# Designing an antibody Fv against SinR

Our target was the HTH-type transcriptional regulator SinR from Clostridium: MRVKEKRLKRKIKQNELARRVGVSREYIRLIEKGIARNPNNELMKKISDILECSIEELFFSQKEERNNDE

Our starting Fv, numbered sequentially along each chain (H: heavy, L: light; unprefixed residues are the target's): VH: QVQLPESGPRLVKPSETLSLTCSVSGESISSGTSIWTWIRQHPGKGLEWIGNIFSSGLTLYSPSLKTRLTISIDTSKNQFYLRLNSATAADTAVYYCAREPAYYYRSRSGDYGFDVWGQGTTVTVSS VL: DIVMTQSPLSLPVTPGEPASISCRSSQSLLDPDDPSSVDWYLQKPGQSPQLLIYLTSNRASGVPDRFSGSGSGTYFTLKISRVEAEDVGVYYCMQDLNDVYTFGQGTKVEIK

Computed backbone of the complex, before any changes:
Amino acid sequence: MRVKEKRLKRKIKQNELARRVGVSREYIRLIEKGIARNPNNELMKKISDILECSIEELFFSQKEERNNDE
Amino acid sequence: QVQLPESGPRLVKPSETLSLTCSVSGESISSGTSIWTWIRQHPGKGLEWIGNIFSSGLTLYSPSLKTRLTISIDTSKNQFYLRLNSATAADTAVYYCAREPAYYYRSRSGDYGFDVWGQGTTVTVSS
Amino acid sequence: DIVMTQSPLSLPVTPGEPASISCRSSQSLLDPDDPSSVDWYLQKPGQSPQLLIYLTSNRASGVPDRFSGSGSGTYFTLKISRVEAEDVGVYYCMQDLNDVYTFGQGTKVEIK
Repeated sequence: MRVKEKRLKRKIKQNELARRVGVSREYIRLIEKGIARNPNNELMKKISDILECSIEELFFSQKEERNNDE
Repeated sequence: QVQLPESGPRLVKPSETLSLTCSVSGESISSGTSIWTWIRQHPGKGLEWIGNIFSSGLTLYSPSLKTRLTISIDTSKNQFYLRLNSATAADTAVYYCAREPAYYYRSRSGDYGFDVWGQGTTVTVSS
Repeated sequence: DIVMTQSPLSLPVTPGEPASISCRSSQSLLDPDDPSSVDWYLQKPGQSPQLLIYLTSNRASGVPDRFSGSGSGTYFTLKISRVEAEDVGVYYCMQDLNDVYTFGQGTKVEIK
């Protein structure tokens, strides 16, 4: 999950992303750390739209996605 | 085991640049699985986060040091670096490098936080 | 910046007795509905810091079960159920909410 890195590249603060998505800063922080593993599809789409980055790139890596799909 | 030895000059003159290297072994920086971090500890005081860097070169800096601070990375050498310009006596500290997980992998059991630290190197800023 | 304030700053202990260290964050005074979790580190004499507890209550690998963490919002506690001589050192809480990492000032635990 690359949400933190992509957010920082867009120069979006953690609290700003949380506010735009409609969740707490702590929940965004837990998503960024990969601890909150089950964001729903609506939430993933909101983050994807804001960061202008695909759900695949944000939440799945090429290595991680291959292993997870099995 | 991942190891993070720090190296660099132990004495820095006031107004000069403090420069340190962290040499990473046991993990490839280019894998992008970790965030690489500098932390310092002043004499008789506590720990202070300086900043961190991703394998991509993206940095995050302590607001108090940002104007003097550069952290950089060389993935081919498996090293990351600290430069702190215009050193003063207040920069005298033990400097640590540390590792933080960047994100969860399915096969990684997760201690989250600074789970690996270097041994620390003392830098004195004095004439 | 979020300020982390530890109490006490010095904690003399007798082996076998319990010990408790608290950590309070300034953020909830400004935004009480955005709680943080904290990590705890121990720096034994002459050593680098080591992770003890992450996300408020999870023991790091190899940390004995006599260590426990709890708390929420702005107030967090590290407890040692029965202090051992090897537990001496300086304990730090840390938070990393909103892209800034801040440590408490440390609590020195030493044998009486």

Every structure and outcome here came from comparing computed models, and nothing was measured.

## 1. H:L58→D

Relative to the starting baseline, H:L58→D seemed to disfavor complex formation in the prediction. The CDR-H2 leucine had rested against E5, L8 and K9, whereas aspartate yielded no reliable complex. It probably removed nonpolar contact while bringing a negative charge close to E5. We kept the leucine.

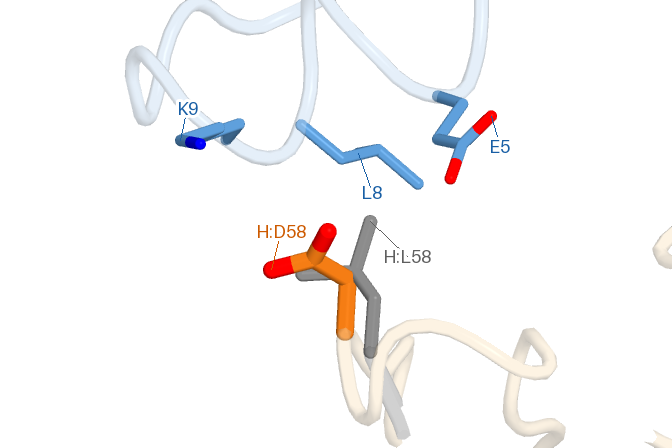
H:L58→D beside target E5, L8 and K9, with the old side chain gray, the new one orange and target residues blue. Throughout, dashed lines are the polar contacts of just the one model drawn; the discussion ignores those that don't recur across predictions.

## 2. H:S107→R, L:L29→P and L:D96→E

With H:S107→R, L:L29→P and L:D96→E, predicted affinity climbed. Neither of the first two positions touched the target consistently, before or after. In CDR-L3, L:D96 had formed salt bridges with R29 and K33. Glutamate, one carbon longer, kept both, reached K4 and lay against R29. That reach was a plausible explanation, though we could not separate the substitutions. All three entered the baseline.

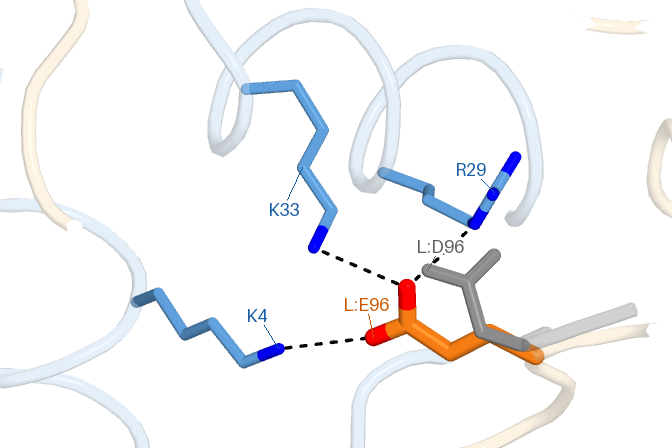
L:D96→E with target K4, R29 and K33.

## 3. H:S30→V, H:Y103→E and L:N98→A

Carrying H:S30→V, H:Y103→E and L:N98→A, the Fv was predicted to bind far worse than the baseline. H:S30 had grazed K63, H:Y103 had leaned on R2, and L:N98 had hydrogen-bonded to the N15 backbone. Alanine's side chain cannot make that bond, but without a trustworthy model of the complex, the cause stayed open. We discarded the design.

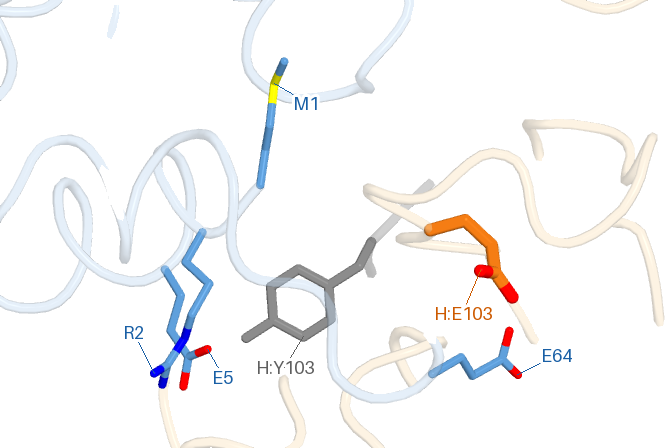
H:Y103→E laid onto the baseline's pose, near target M1, R2, E5 and E64.

## 4. H:F54→Y, L:S36→P and L:E96→D

Against H:F54→Y, L:S36→P and L:E96→D, the baseline remained the better predicted binder. Tyrosine in CDR-H2 kept phenylalanine's contacts with E5 and L8 but lost K4. Proline in CDR-L1 gave up serine's hydrogen bonds to R25 and E26. Aspartate still paired with R29 and K33, but no longer with K4. Two residues had thus let go of K4, which may have mattered.

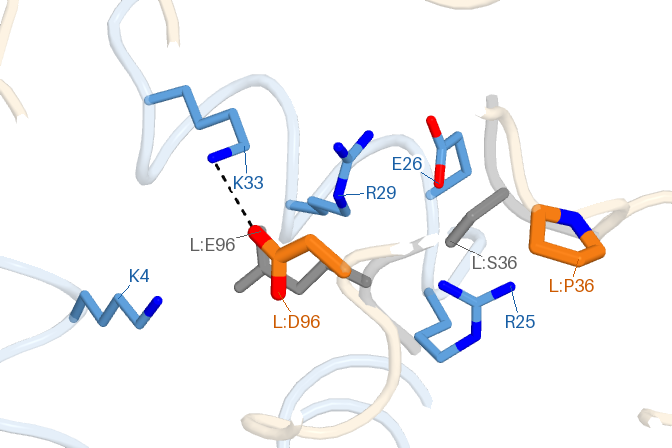
L:E96→D and L:S36→P with target K4, R25, E26, R29 and K33.

## 5. H:F54→R, L:E96→Q and L:D99→W

Next came H:F54→R, L:E96→Q and L:D99→W, and the computed verdict was a large loss. No dependable complex emerged. Think about the charges: we had removed the CDR-L3 acids that paired with K4, R7, R29 and K33, and put a positive side chain where a ring had covered K4, E5 and L8. That probably suited this basic surface poorly. The baseline stood.

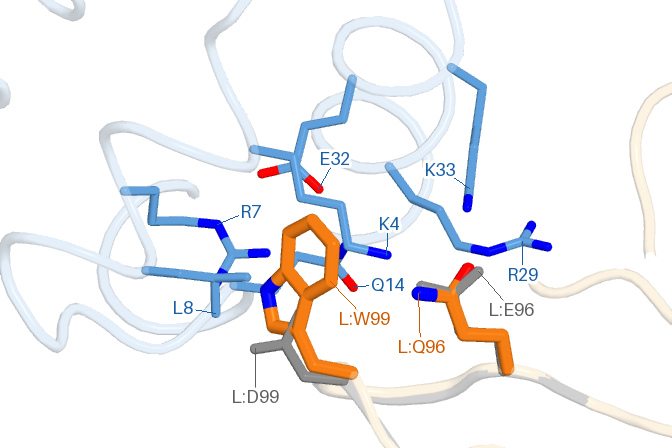
L:D99→W and L:E96→Q laid onto the baseline's pose, near target K4, R7, R29 and K33.

## 6. H:S56→N, H:Y112→Q and L:S36→H

With H:S56→N, H:Y112→Q and L:S36→H, affinity was expected to fall sharply. Asparagine lost the CDR-H2 serine's hydrogen bond to E5. In CDR-H3, tyrosine's contact with K33 gave way to glutamine's with I35. Histidine only brushed R25 and E26, where serine had hydrogen-bonded. Larger residues may have fitted the two serine sites poorly, but none was tested alone, and we kept none.

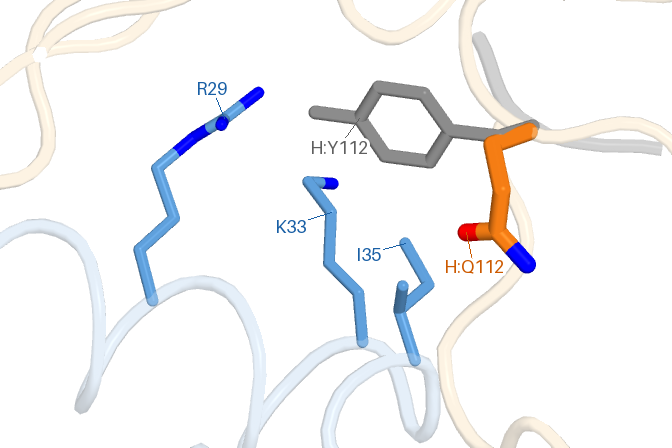
H:Y112→Q with target R29, K33 and I35.

## 7. H:G32→P, H:F54→W and L:E96→Q

Together, H:G32→P, H:F54→W and L:E96→Q seemed to strongly disfavor the modelled complex, which never settled convincingly. H:G32 had made no lasting contact, although proline could have constrained CDR-H1. Tryptophan added bulk at the K4, E5 and L8 site, and glutamine again removed the charge behind the L:E96 salt bridges. Any of these could have contributed, and the baseline stayed.

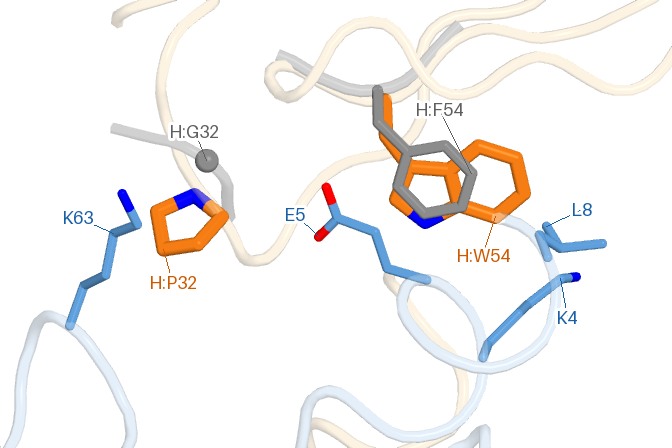
H:F54→W and H:G32→P laid onto the baseline's pose, near target K4, E5, L8 and K63.

## 8. H:G32→S, L:D34→E and L:L55→R

Where H:G32→S, L:D34→E and L:L55→R were made, predicted affinity was roughly preserved. H:S32, like glycine, had no stable partner. L:E34 kept the salt bridge to R25 while losing contacts with S24 and the E26 backbone. In CDR-L2, arginine touched L30 as well as leucine's partner I35, presumably through its aliphatic stem. Gains and losses may have cancelled, and we carried nothing forward.

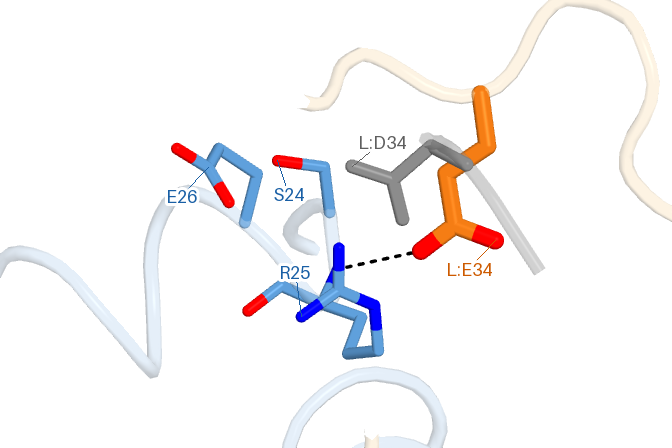
L:D34→E with target S24, R25 and E26.

## 9. H:S31→N, H:Y103→F and L:L97→M

Carrying H:S31→N, H:Y103→F and L:L97→M, the Fv was predicted to bind like the baseline. Asparagine lost a faint contact with K63. Phenylalanine left R2 and only skimmed M1, K33 and G34, while methionine lay against R25 as leucine had. The tyrosine's contact with R2 therefore looked dispensable. The baseline was unchanged.

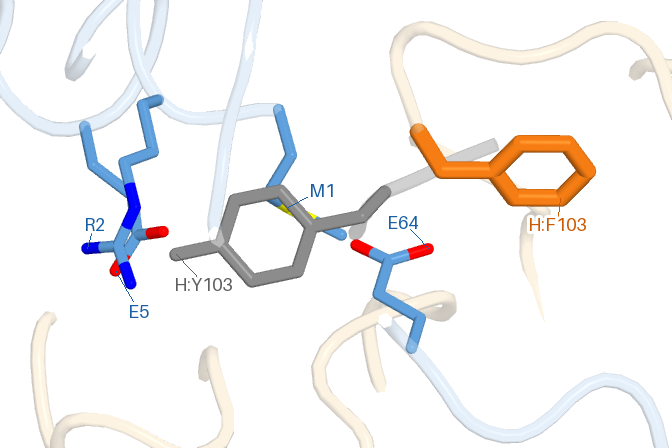
H:Y103→F with target M1, R2, E5 and E64.

## 10. H:Y103→D, L:S36→G and L:L55→I

With H:Y103→D, L:S36→G and L:L55→I, the baseline was outperformed in predicted binding. The CDR-H3 aspartate touched M1 instead of R2. Isoleucine covered both L30 and I35, a good chemical match for a nonpolar patch. Glycine gave up the hydrogen bonds to R25 and E26, while neighboring L:P35 settled against E26.

Notice that those serine bonds were not essential, so their loss alone was unlikely to explain designs 4 and 6. We could not credit any one substitution, and all three joined the baseline.

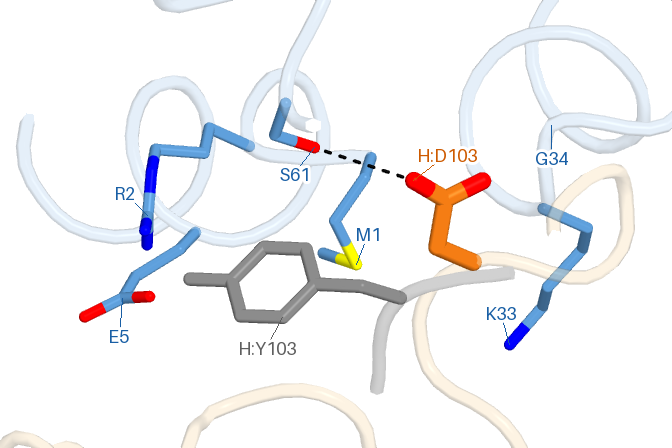
H:Y103→D with target M1, R2, E5, K33, G34 and S61.

## 11. H:F54→A, H:Y105→S and L:L97→G

For H:F54→A, H:Y105→S and L:L97→G, the predicted verdict was a large loss. The original side chains had rested on the K4, E5 and L8 helix, on R37 and on R25, respectively. Shrinking all three probably removed too much contact surface, though no credible complex was left to inspect. We kept the baseline.

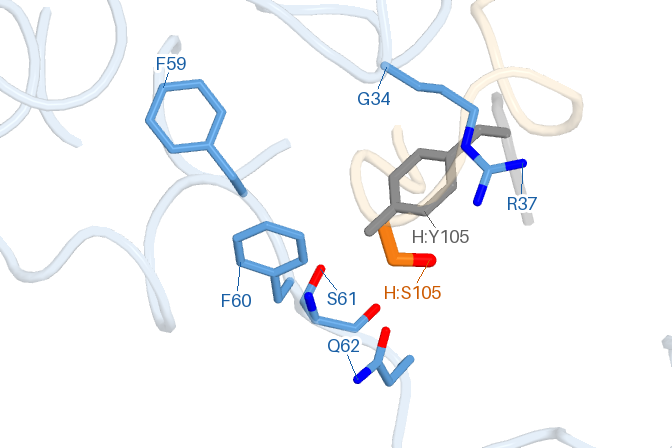
H:Y105→S laid onto the baseline's pose, near target G34, R37, F59 and F60.

## 12. L:L97→I

With L:L97→I alone, affinity was expected to increase. Both side chains lay against R25, so the contacts did not explain the gain. Isoleucine branches closer to the backbone and might have fitted better or steadied CDR-L3. This became the baseline.

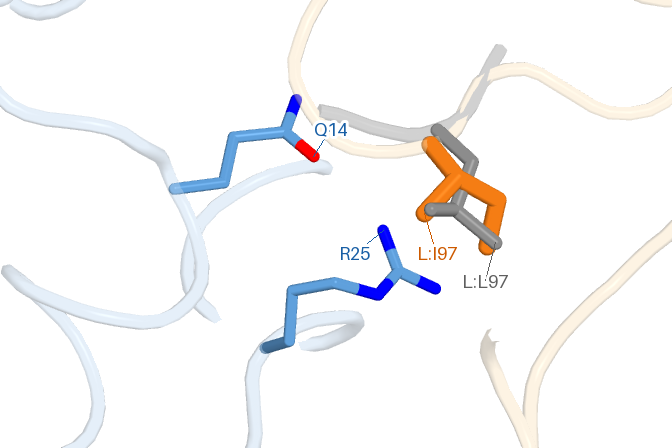
L:L97→I with target Q14 and R25.

## 13. H:R106→P

Relative to the baseline, H:R106→P seemed to leave predicted complex formation unaffected. Arginine had only grazed E64, and proline lightly touched R37, Q62 and E65. This CDR-H3 position apparently contributed little, and we retained arginine.

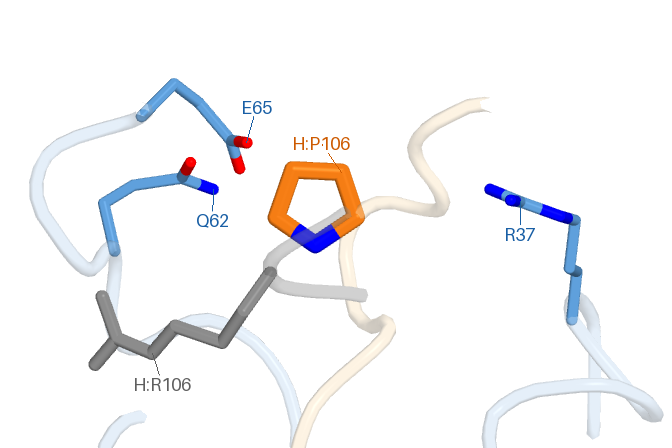
H:R106→P, with the earlier binder laid onto the new pose, near target R37, Q62 and E65.

## 14. L:V100→I

Where L:V100→I was made, computed affinity held about level. Neither side chain engaged the target consistently. Adjacent L:D99 gained a salt bridge to K4, without any clear benefit, so valine stayed.

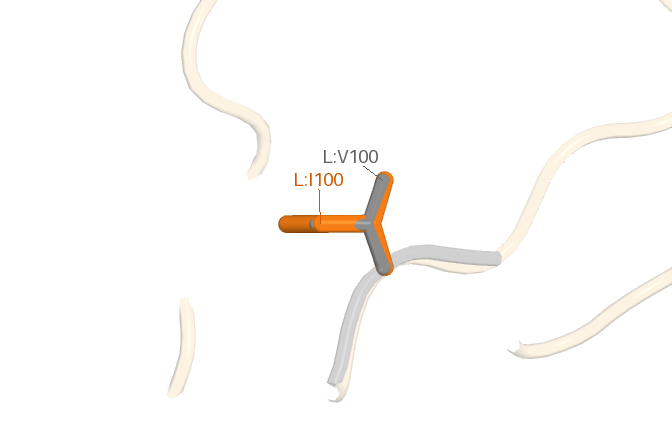
L:V100→I, with no target residue close enough to be drawn.

## 15. H:Y105→L

Carrying H:Y105→L, the Fv was predicted to bind much like the baseline, and we did not adopt it. Tyrosine had rested on F60, whereas leucine found no lasting partner. That aromatic contact therefore seemed to add little.

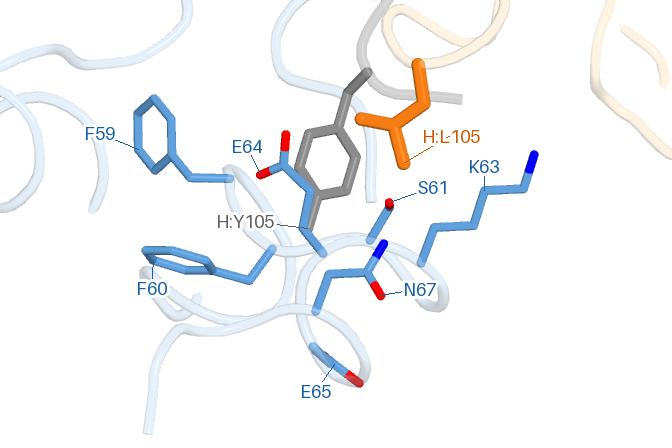
H:Y105→L with target F59, F60, S61 and E64.

## What the predictions favored

Design 12 was the best overall, with a confidently modelled interface and far better predicted binding than the start. It carried H:Y103→D, H:S107→R, L:L29→P, L:S36→G, L:L55→I, L:D96→E and L:L97→I.

Its sequence was: VH: QVQLPESGPRLVKPSETLSLTCSVSGESISSGTSIWTWIRQHPGKGLEWIGNIFSSGLTLYSPSLKTRLTISIDTSKNQFYLRLNSATAADTAVYYCAREPADYYRRRSGDYGFDVWGQGTTVTVSS VL: DIVMTQSPLSLPVTPGEPASISCRSSQSPLDPDDPGSVDWYLQKPGQSPQLLIYITSNRASGVPDRFSGSGSGTYFTLKISRVEAEDVGVYYCMQEINDVYTFGQGTKVEIK

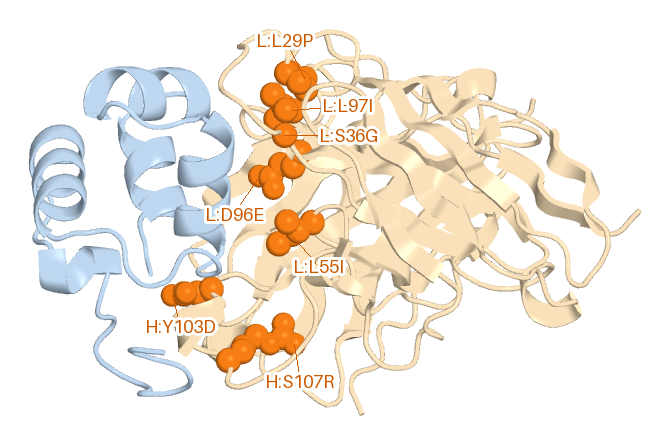
The final complex, with the target pale blue, the binder pale orange and side chains that differ from the start as orange spheres.

So what did this target want? The predictions favored acids facing its basic helices: L:E96 reaching K4, R29 and K33, H:E100 at K33, L:D99 at R7 and L:D34 at R25, where glutamate also appeared tolerated. Small hydroxyl groups supplied hydrogen bonds, from H:S56 to E5 and from L:S37 to E26 and R29.

They also favored nonpolar cover: H:F54 and H:L58 over E5 and L8, L:I55 over L30 and I35, and L:I97 against R25. H:Y105, H:R106 and L:V100 each tolerated the one substitution tried alone.

The clearest thing to avoid was aspartate in place of H:L58. Designs that replaced H:F54, or shortened or neutralized L:E96, also consistently had weaker predicted binding, although those substitutions always came with others.